# Minibinder edits against methylated-DNA--protein-cysteine methyltransferase

The target is a bacterial methylated-DNA--protein-cysteine methyltransferase.

Target sequence: MKYYHYYESPIGKLVIVHNDRGITNLYLAHLLQIENAIQEETDLIKEAVKQLDEYFNGLRQSFDLPLAPAGTHFQQKVWQALRNIPCGKTYSYKQIAEQIDNSKASRAIGMANNKNPILLLIPCHRVIGGNGKLVGFAAGLEVKKHLLTLEGTSYEC

Starting binder sequence: SLLEEAREIYYSLTPEQKKRYSRKYKQLYEEYERRIKRSSGKGSRREARRRFLRRILRALRRILRQ

This is the structural model for those sequences.
Amino acid sequence: MKYYHYYESPIGKLVIVHNDRGITNLYLAHLLQIENAIQEETDLIKEAVKQLDEYFNGLRQSFDLPLAPAGTHFQQKVWQALRNIPCGKTYSYKQIAEQIDNSKASRAIGMANNKNPILLLIPCHRVIGGNGKLVGFAAGLEVKKHLLTLEGTSYEC
Amino acid sequence: SLLEEAREIYYSLTPEQKKRYSRKYKQLYEEYERRIKRSSGKGSRREARRRFLRRILRALRRILRQ
């Protein structure tokens, strides 16, 4: 069974979705179609909201929540590697490719990064270009800029 | 670290004190964001960040005393 709850944030209205294994989605509410889920603030959602409040109030840099993103085996490898990027740091797609031992997959890694279903908790916003410039972001470049600024990360415009 | 101390103070606050902090944080963040937008280099951004974190800790300490 899946559960969902809305969360107002500085980057817009978000929706949190989880199943019995963990959080499956954290995304901008207007960009996510929710199907076959019950609207309920479960204990897991209450903990997620607490951690999101701390993050958006400048008091949390990492999340401790169970995640259960749906995706291909390759997507799962990329998303797992993204979770290793510390707050305040950035990786290039080439560095992610090296981390998953697939140095020639940078374009495919970029595609997997854009398919990330769990914003913030899988920190896809922490991937930038090798030249330090911002690259595309499925939730919008202004959202990416906000998250990096909040985290104290330097980037080139 | 400044952030670890700030978190410890925050966890000790009442719900009303946490609401007061959230309002102050929004003000501090907006001032920080304006400084980042006007910054000409990485050094001045790092300094703006450090000032921001110190102001967060000072705000939490002030609220805790009340």

All structures and effects on binding described here are computed, and none has been measured.

## Helices 1 and 2, around target L59 and T149

The first variant is L3→R, in binder helix 1, where the leucine packs against target L59 and Q61. The edit is predicted to weaken binding, so the starting design remains the baseline. The arginine hydrogen-bonds to target Q61 and the G58 backbone, but both it and binder R7 lose their packing on L59. The new polar bonds apparently do not repay the lost nonpolar contact.

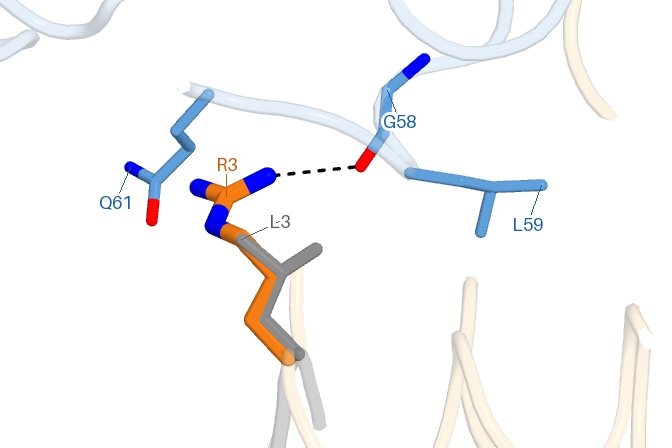
L3→R beside target G58, L59 and Q61, with the old side chain in gray, the new one in orange and target residues in blue. Each close-up shows one of several predicted models, with close polar atoms joined by dashes; the description keeps to bonds found in a majority of the models.

I36→L changes a helix 2 residue that has no lasting contact with the target. Predicted binding weakens, and the isoleucine stays. The leucine only grazes target T149, and the contacts offer no clear reason for the loss.

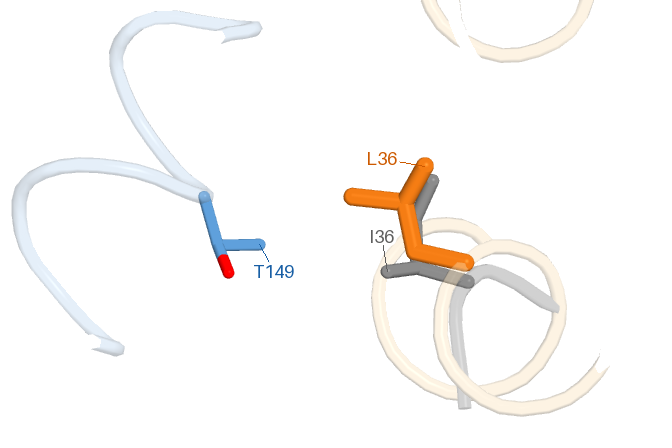
I36→L near target T149.

Y32→F removes the hydroxyl from a helix 2 tyrosine that rests on target T149 and hydrogen-bonds to its backbone. This is predicted to weaken binding greatly and is dropped. The phenylalanine merely brushes target T149, L150 and G152, while binder R49 moves its backbone hydrogen bond from target L150 to E151. The hydroxyl probably helps seat the ring here.

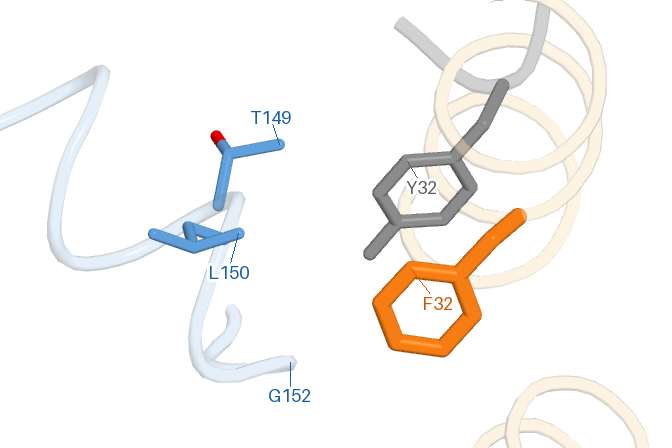
Y32→F with target T149, L150 and G152.

A6→Y puts a large ring in helix 1, where the alanine lightly touches target L59. Binding is predicted to be weaker, leaving the baseline unchanged. The tyrosine does pack against L59, so added contact alone is not enough. It may crowd a residue that binder L3, R7, Y10 and Y21 already surround.

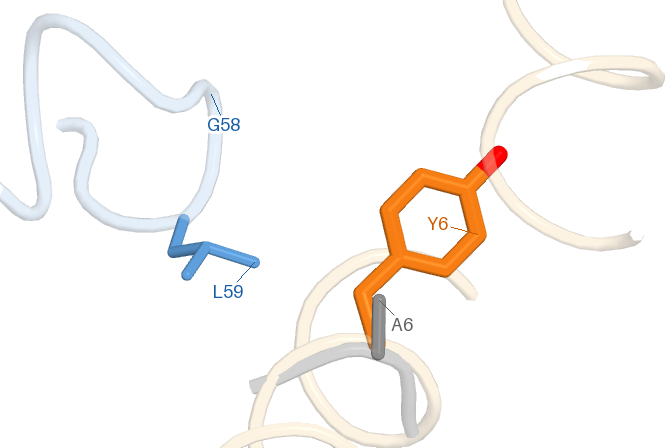
A6→Y next to target G58 and L59.

## The target surface from E54 to L59

Y21→V replaces a helix 2 tyrosine that lies against target N57 and L59 and hydrogen-bonds to the N57 backbone. The prediction is for much weaker binding, and the edit is discarded. The model cannot place this variant reliably, so its contacts are uncertain. Valine has neither the reach nor the hydroxyl of tyrosine, which may leave the binder without an anchor.

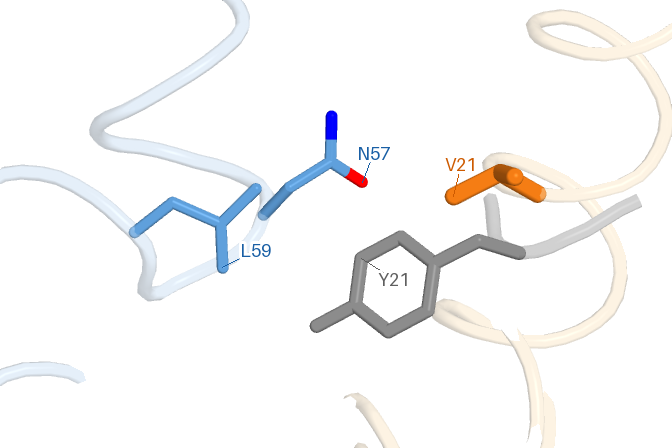
Y21→V by target N57 and L59.

R7→L alters a helix 1 arginine that packs against target L59 and donates a hydrogen bond to its backbone. The edit is predicted to strengthen binding and becomes part of the baseline. The leucine rests against target E54, giving up the hydrogen bond. A compact nonpolar side chain may fit against the glutamate's carbon stem at less cost than a flexible, charged one that must shed water.

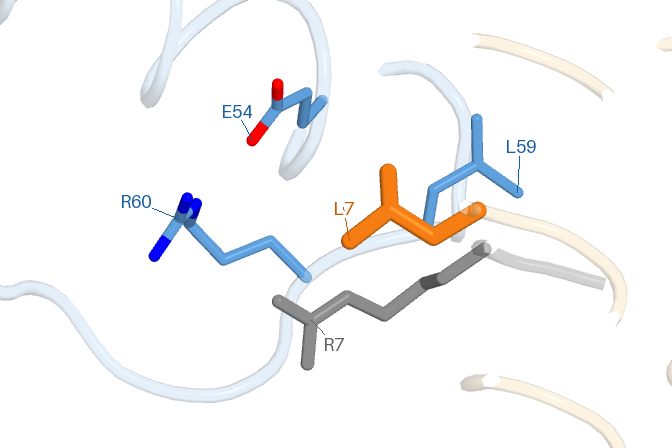
R7→L among target E54, L59 and R60.

Y21→F keeps the ring that contacts target N57 and L59 but removes the hydroxyl bonded to the N57 backbone. Predicted binding falls sharply, so the tyrosine is retained. The phenylalanine still meets N57 but leaves L59, and binder L7 comes away from target E54. A new bond from binder Y29 to the target H146 backbone does not compensate. Together with the valine result, this suggests that a ring alone is insufficient and the hydroxyl holds it in position.

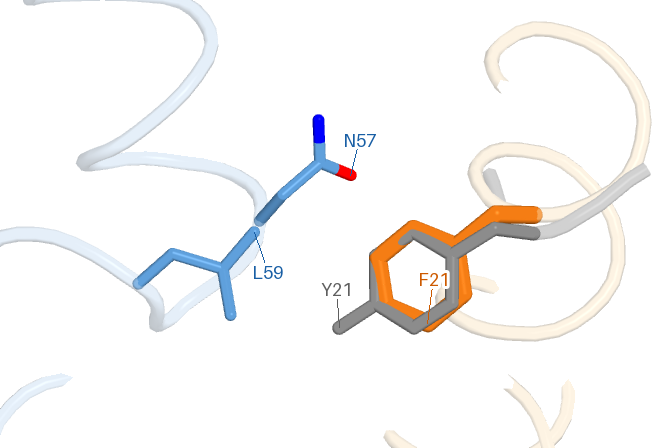
Y21→F with target N57 and L59.

Y25→R swaps out a helix 2 ring that covers target F56, N57 and G58. This variant is predicted to bind far more weakly than the baseline and is set aside. The arginine packs against N57 and hydrogen-bonds to it, while binder S22 loses its own bond to that residue. Binder Y21 also leaves target L59, and binder R49 leaves target G152. A flat ring probably covers this turn better than a narrow, charged chain.

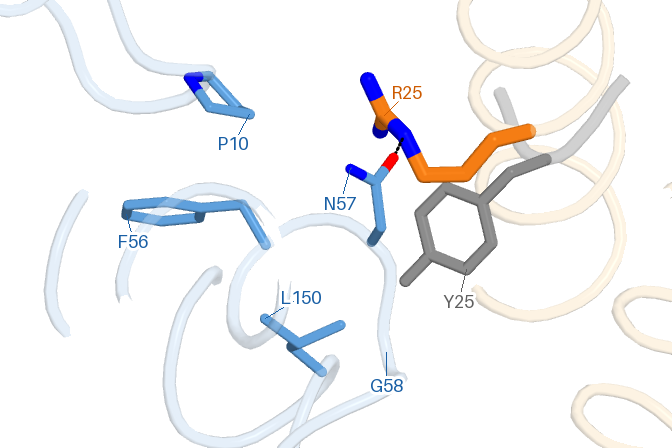
Y25→R amid target P10, F56, N57, G58 and L150.

## Helix 3 and the flanks of the interface

I56→L, in binder helix 3, reshapes a side chain that only skims target G58 and L59. It is predicted to weaken binding substantially and is not kept. The leucine makes no stable target contact, and binder L7 loses its packing on target E54. So little direct contact hardly explains the effect, though the isoleucine's shape may help hold the binder's helices in register.

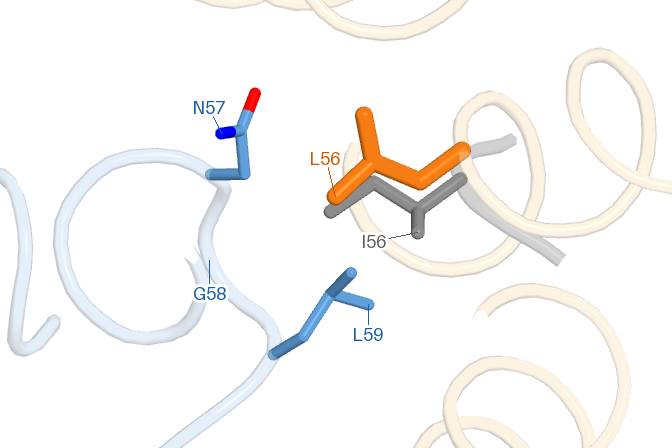
I56→L near target N57, G58 and L59.

E33→Y replaces a helix 2 glutamate that is just within reach of target T149. Much weaker binding is predicted, and the baseline stands. The tyrosine packs against T149, and binder Y29 gains a hydrogen bond to the target H146 backbone. These gains do not explain the result, although losing an acidic residue from such a positively charged binder could matter.

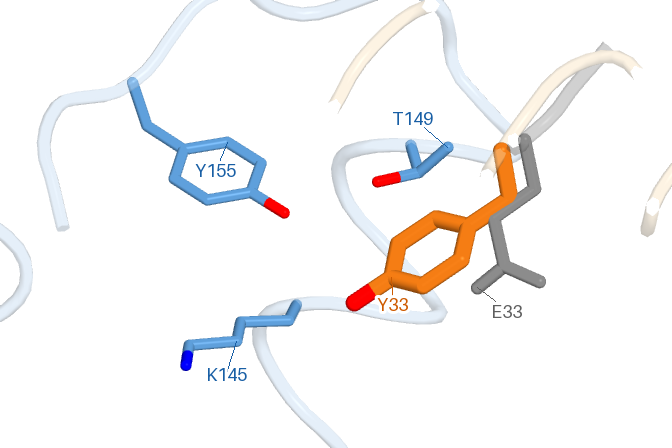
E33→Y with target K145, T149 and Y155.

L3→G removes the helix 1 side chain that, in the current baseline, leans on target Q61. The edit is predicted to weaken binding markedly and is left out. Glycine keeps no regular contact with the target, and binder Y21 slips off target L59. As with arginine at this position, nonpolar cover around L59 is lost, and glycine may also loosen the start of the helix.

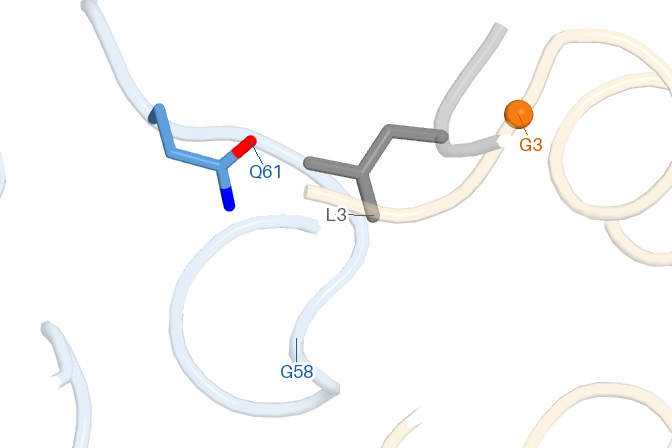
L3→G beside target G58 and Q61.

## The target's C-terminal patch

Y32→N puts a short polar side chain in place of the binder tyrosine that packs on target T149 and bonds to its backbone. Predicted binding is far weaker, so Y32 stays. The asparagine scarcely reaches T149, and binder R49 loses both its bond to the target L150 backbone and its packing on G152. Since phenylalanine also fares poorly, the position seems to need length and a polar tip together, perhaps partly to support R49.

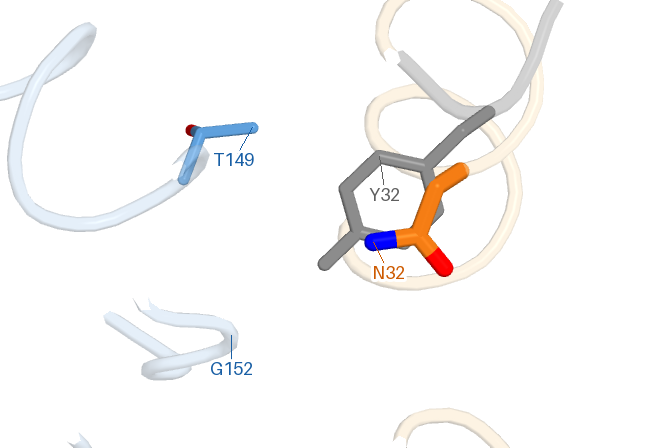
Y32→N near target T149 and G152.

## Helix 1 and helix 2 at opposite ends of the site

L7→A shortens the binder leucine that rests against target E54. A large loss of binding is predicted, and the leucine remains in the baseline. The alanine no longer packs on E54 and only brushes target L59. The earlier gain therefore seems to come from leucine filling this space, beyond any benefit of removing the arginine.

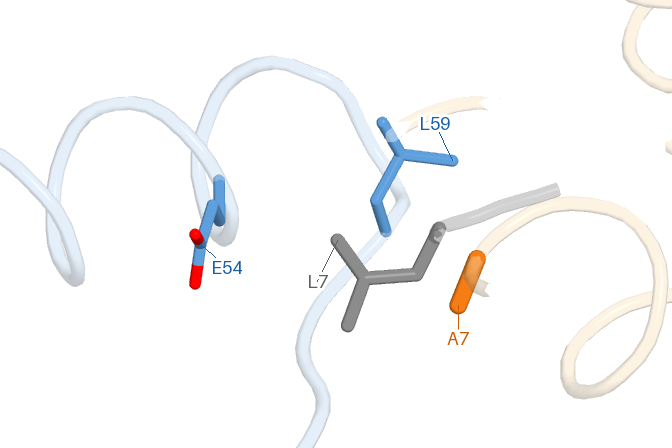
L7→A with target E54 and L59.

Y29→S removes a helix 2 ring that lies across target H146, T149 and L150. This is predicted to weaken binding severely and is not adopted. The serine has no persistent target contact, and binder Y32 loses its bond to the T149 backbone, though binder E33 now packs on T149. The ring likely supplies much of the buried surface at this end.

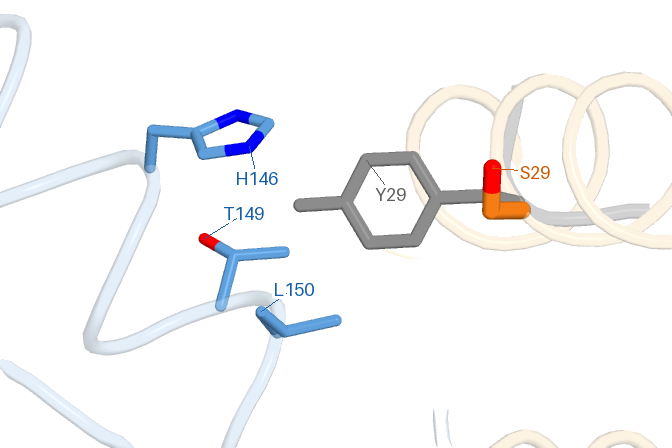
Y29→S facing target H146, T149 and L150.

Y11→R changes a helix 1 tyrosine that packs against target K50 and E54 and hydrogen-bonds to E54. The variant is predicted to strengthen binding and becomes the new baseline. The arginine forms a salt bridge with E54, and binder Y10 now packs on that glutamate too. These gains appear to outweigh the nearby positive charges of target K50 and R60. Binder Y25 also loses contact with target F56, and binder Y32 its bond to the target T149 backbone, so neither interaction looks indispensable by itself.

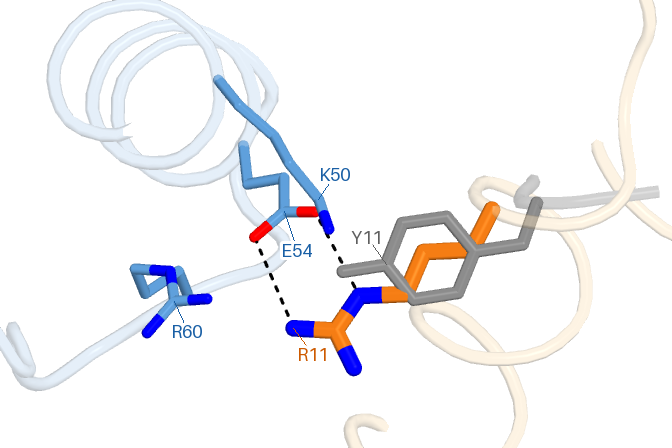
Y11→R among target K50, E54 and R60.

## Helices 2 and 3 around the N57 turn

Y25→K replaces the binder ring that now sits on target N57 and G58. Binding is predicted to weaken greatly, and the edit is rejected. The lysine keeps only the N57 contact, and binder S22 again loses its hydrogen bond there. Restored contacts from binder L3 to target L59 and from binder Y32 to the target T149 backbone do not offset this. Like arginine, lysine seems a poor substitute for a broad ring over G58.

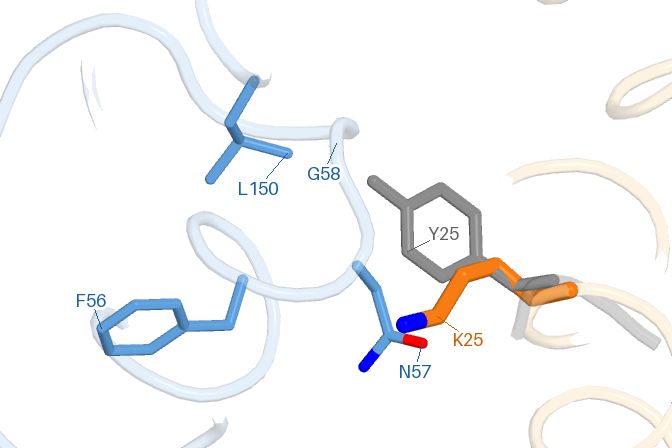
Y25→K with target F56, N57, G58 and L150.

L53→H edits a binder helix 3 leucine with no sustained target contact. It is predicted to weaken binding, so the baseline is kept. The histidine also stays clear of the target, while binder R49 gains a bond to the target E151 backbone. The contacts leave the loss unexplained, but a polar ring may disturb the binder's own packing.

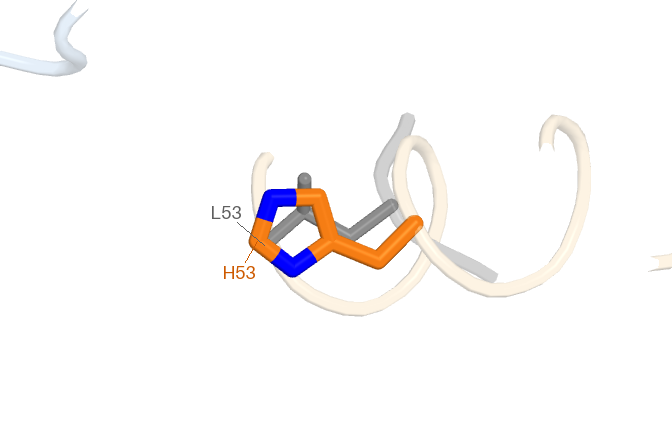
L53→H, with no target residue close enough to be drawn.

## What the target favors

The best design carries R7→L + Y11→R. It is predicted to bind much more strongly than the starting design, and its interface is modelled with confidence.

Final binder sequence: SLLEEALEIYRSLTPEQKKRYSRKYKQLYEEYERRIKRSSGKGSRREARRRFLRRILRALRRILRQ

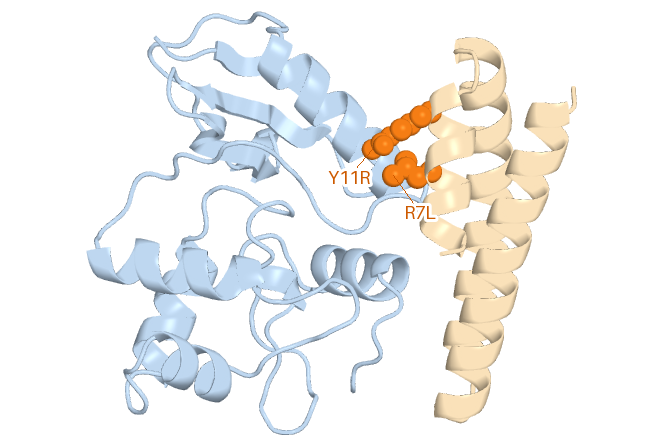
The whole final complex, with the target in pale blue, the binder in pale orange and the side chains that differ from the start as orange spheres.

Around target E54, L59 and Q61, the predictions favor leucines at binder positions 3 and 7 and an arginine at 11 to pair with E54. Binder Y10, which is never edited, shares the packing on E54 and L59.

At the target N57 and G58 turn, they favor tyrosine at binder position 21, with its hydroxyl on the N57 backbone, and a broad ring at 25. Binder S22 adds a hydrogen bond to N57.

On the C-terminal patch, they favor a large ring at binder position 29, over target H146, T149 and L150. Tyrosine is also preferred at 32, even though its hydrogen bond is absent from the final model. The untested binder arginines R45 and R49 complete this end, bonding to target S154 and the L150 backbone respectively.

The predictions argue against shrinking these leucines and tyrosines, removing the hydroxyl at binder position 21 or 32, putting a positive charge at 3 or 25, and adding bulky rings at 6 or 33. They also favor keeping binder I36, L53 and I56, where edits are predicted to weaken binding despite little or no direct contact with the target.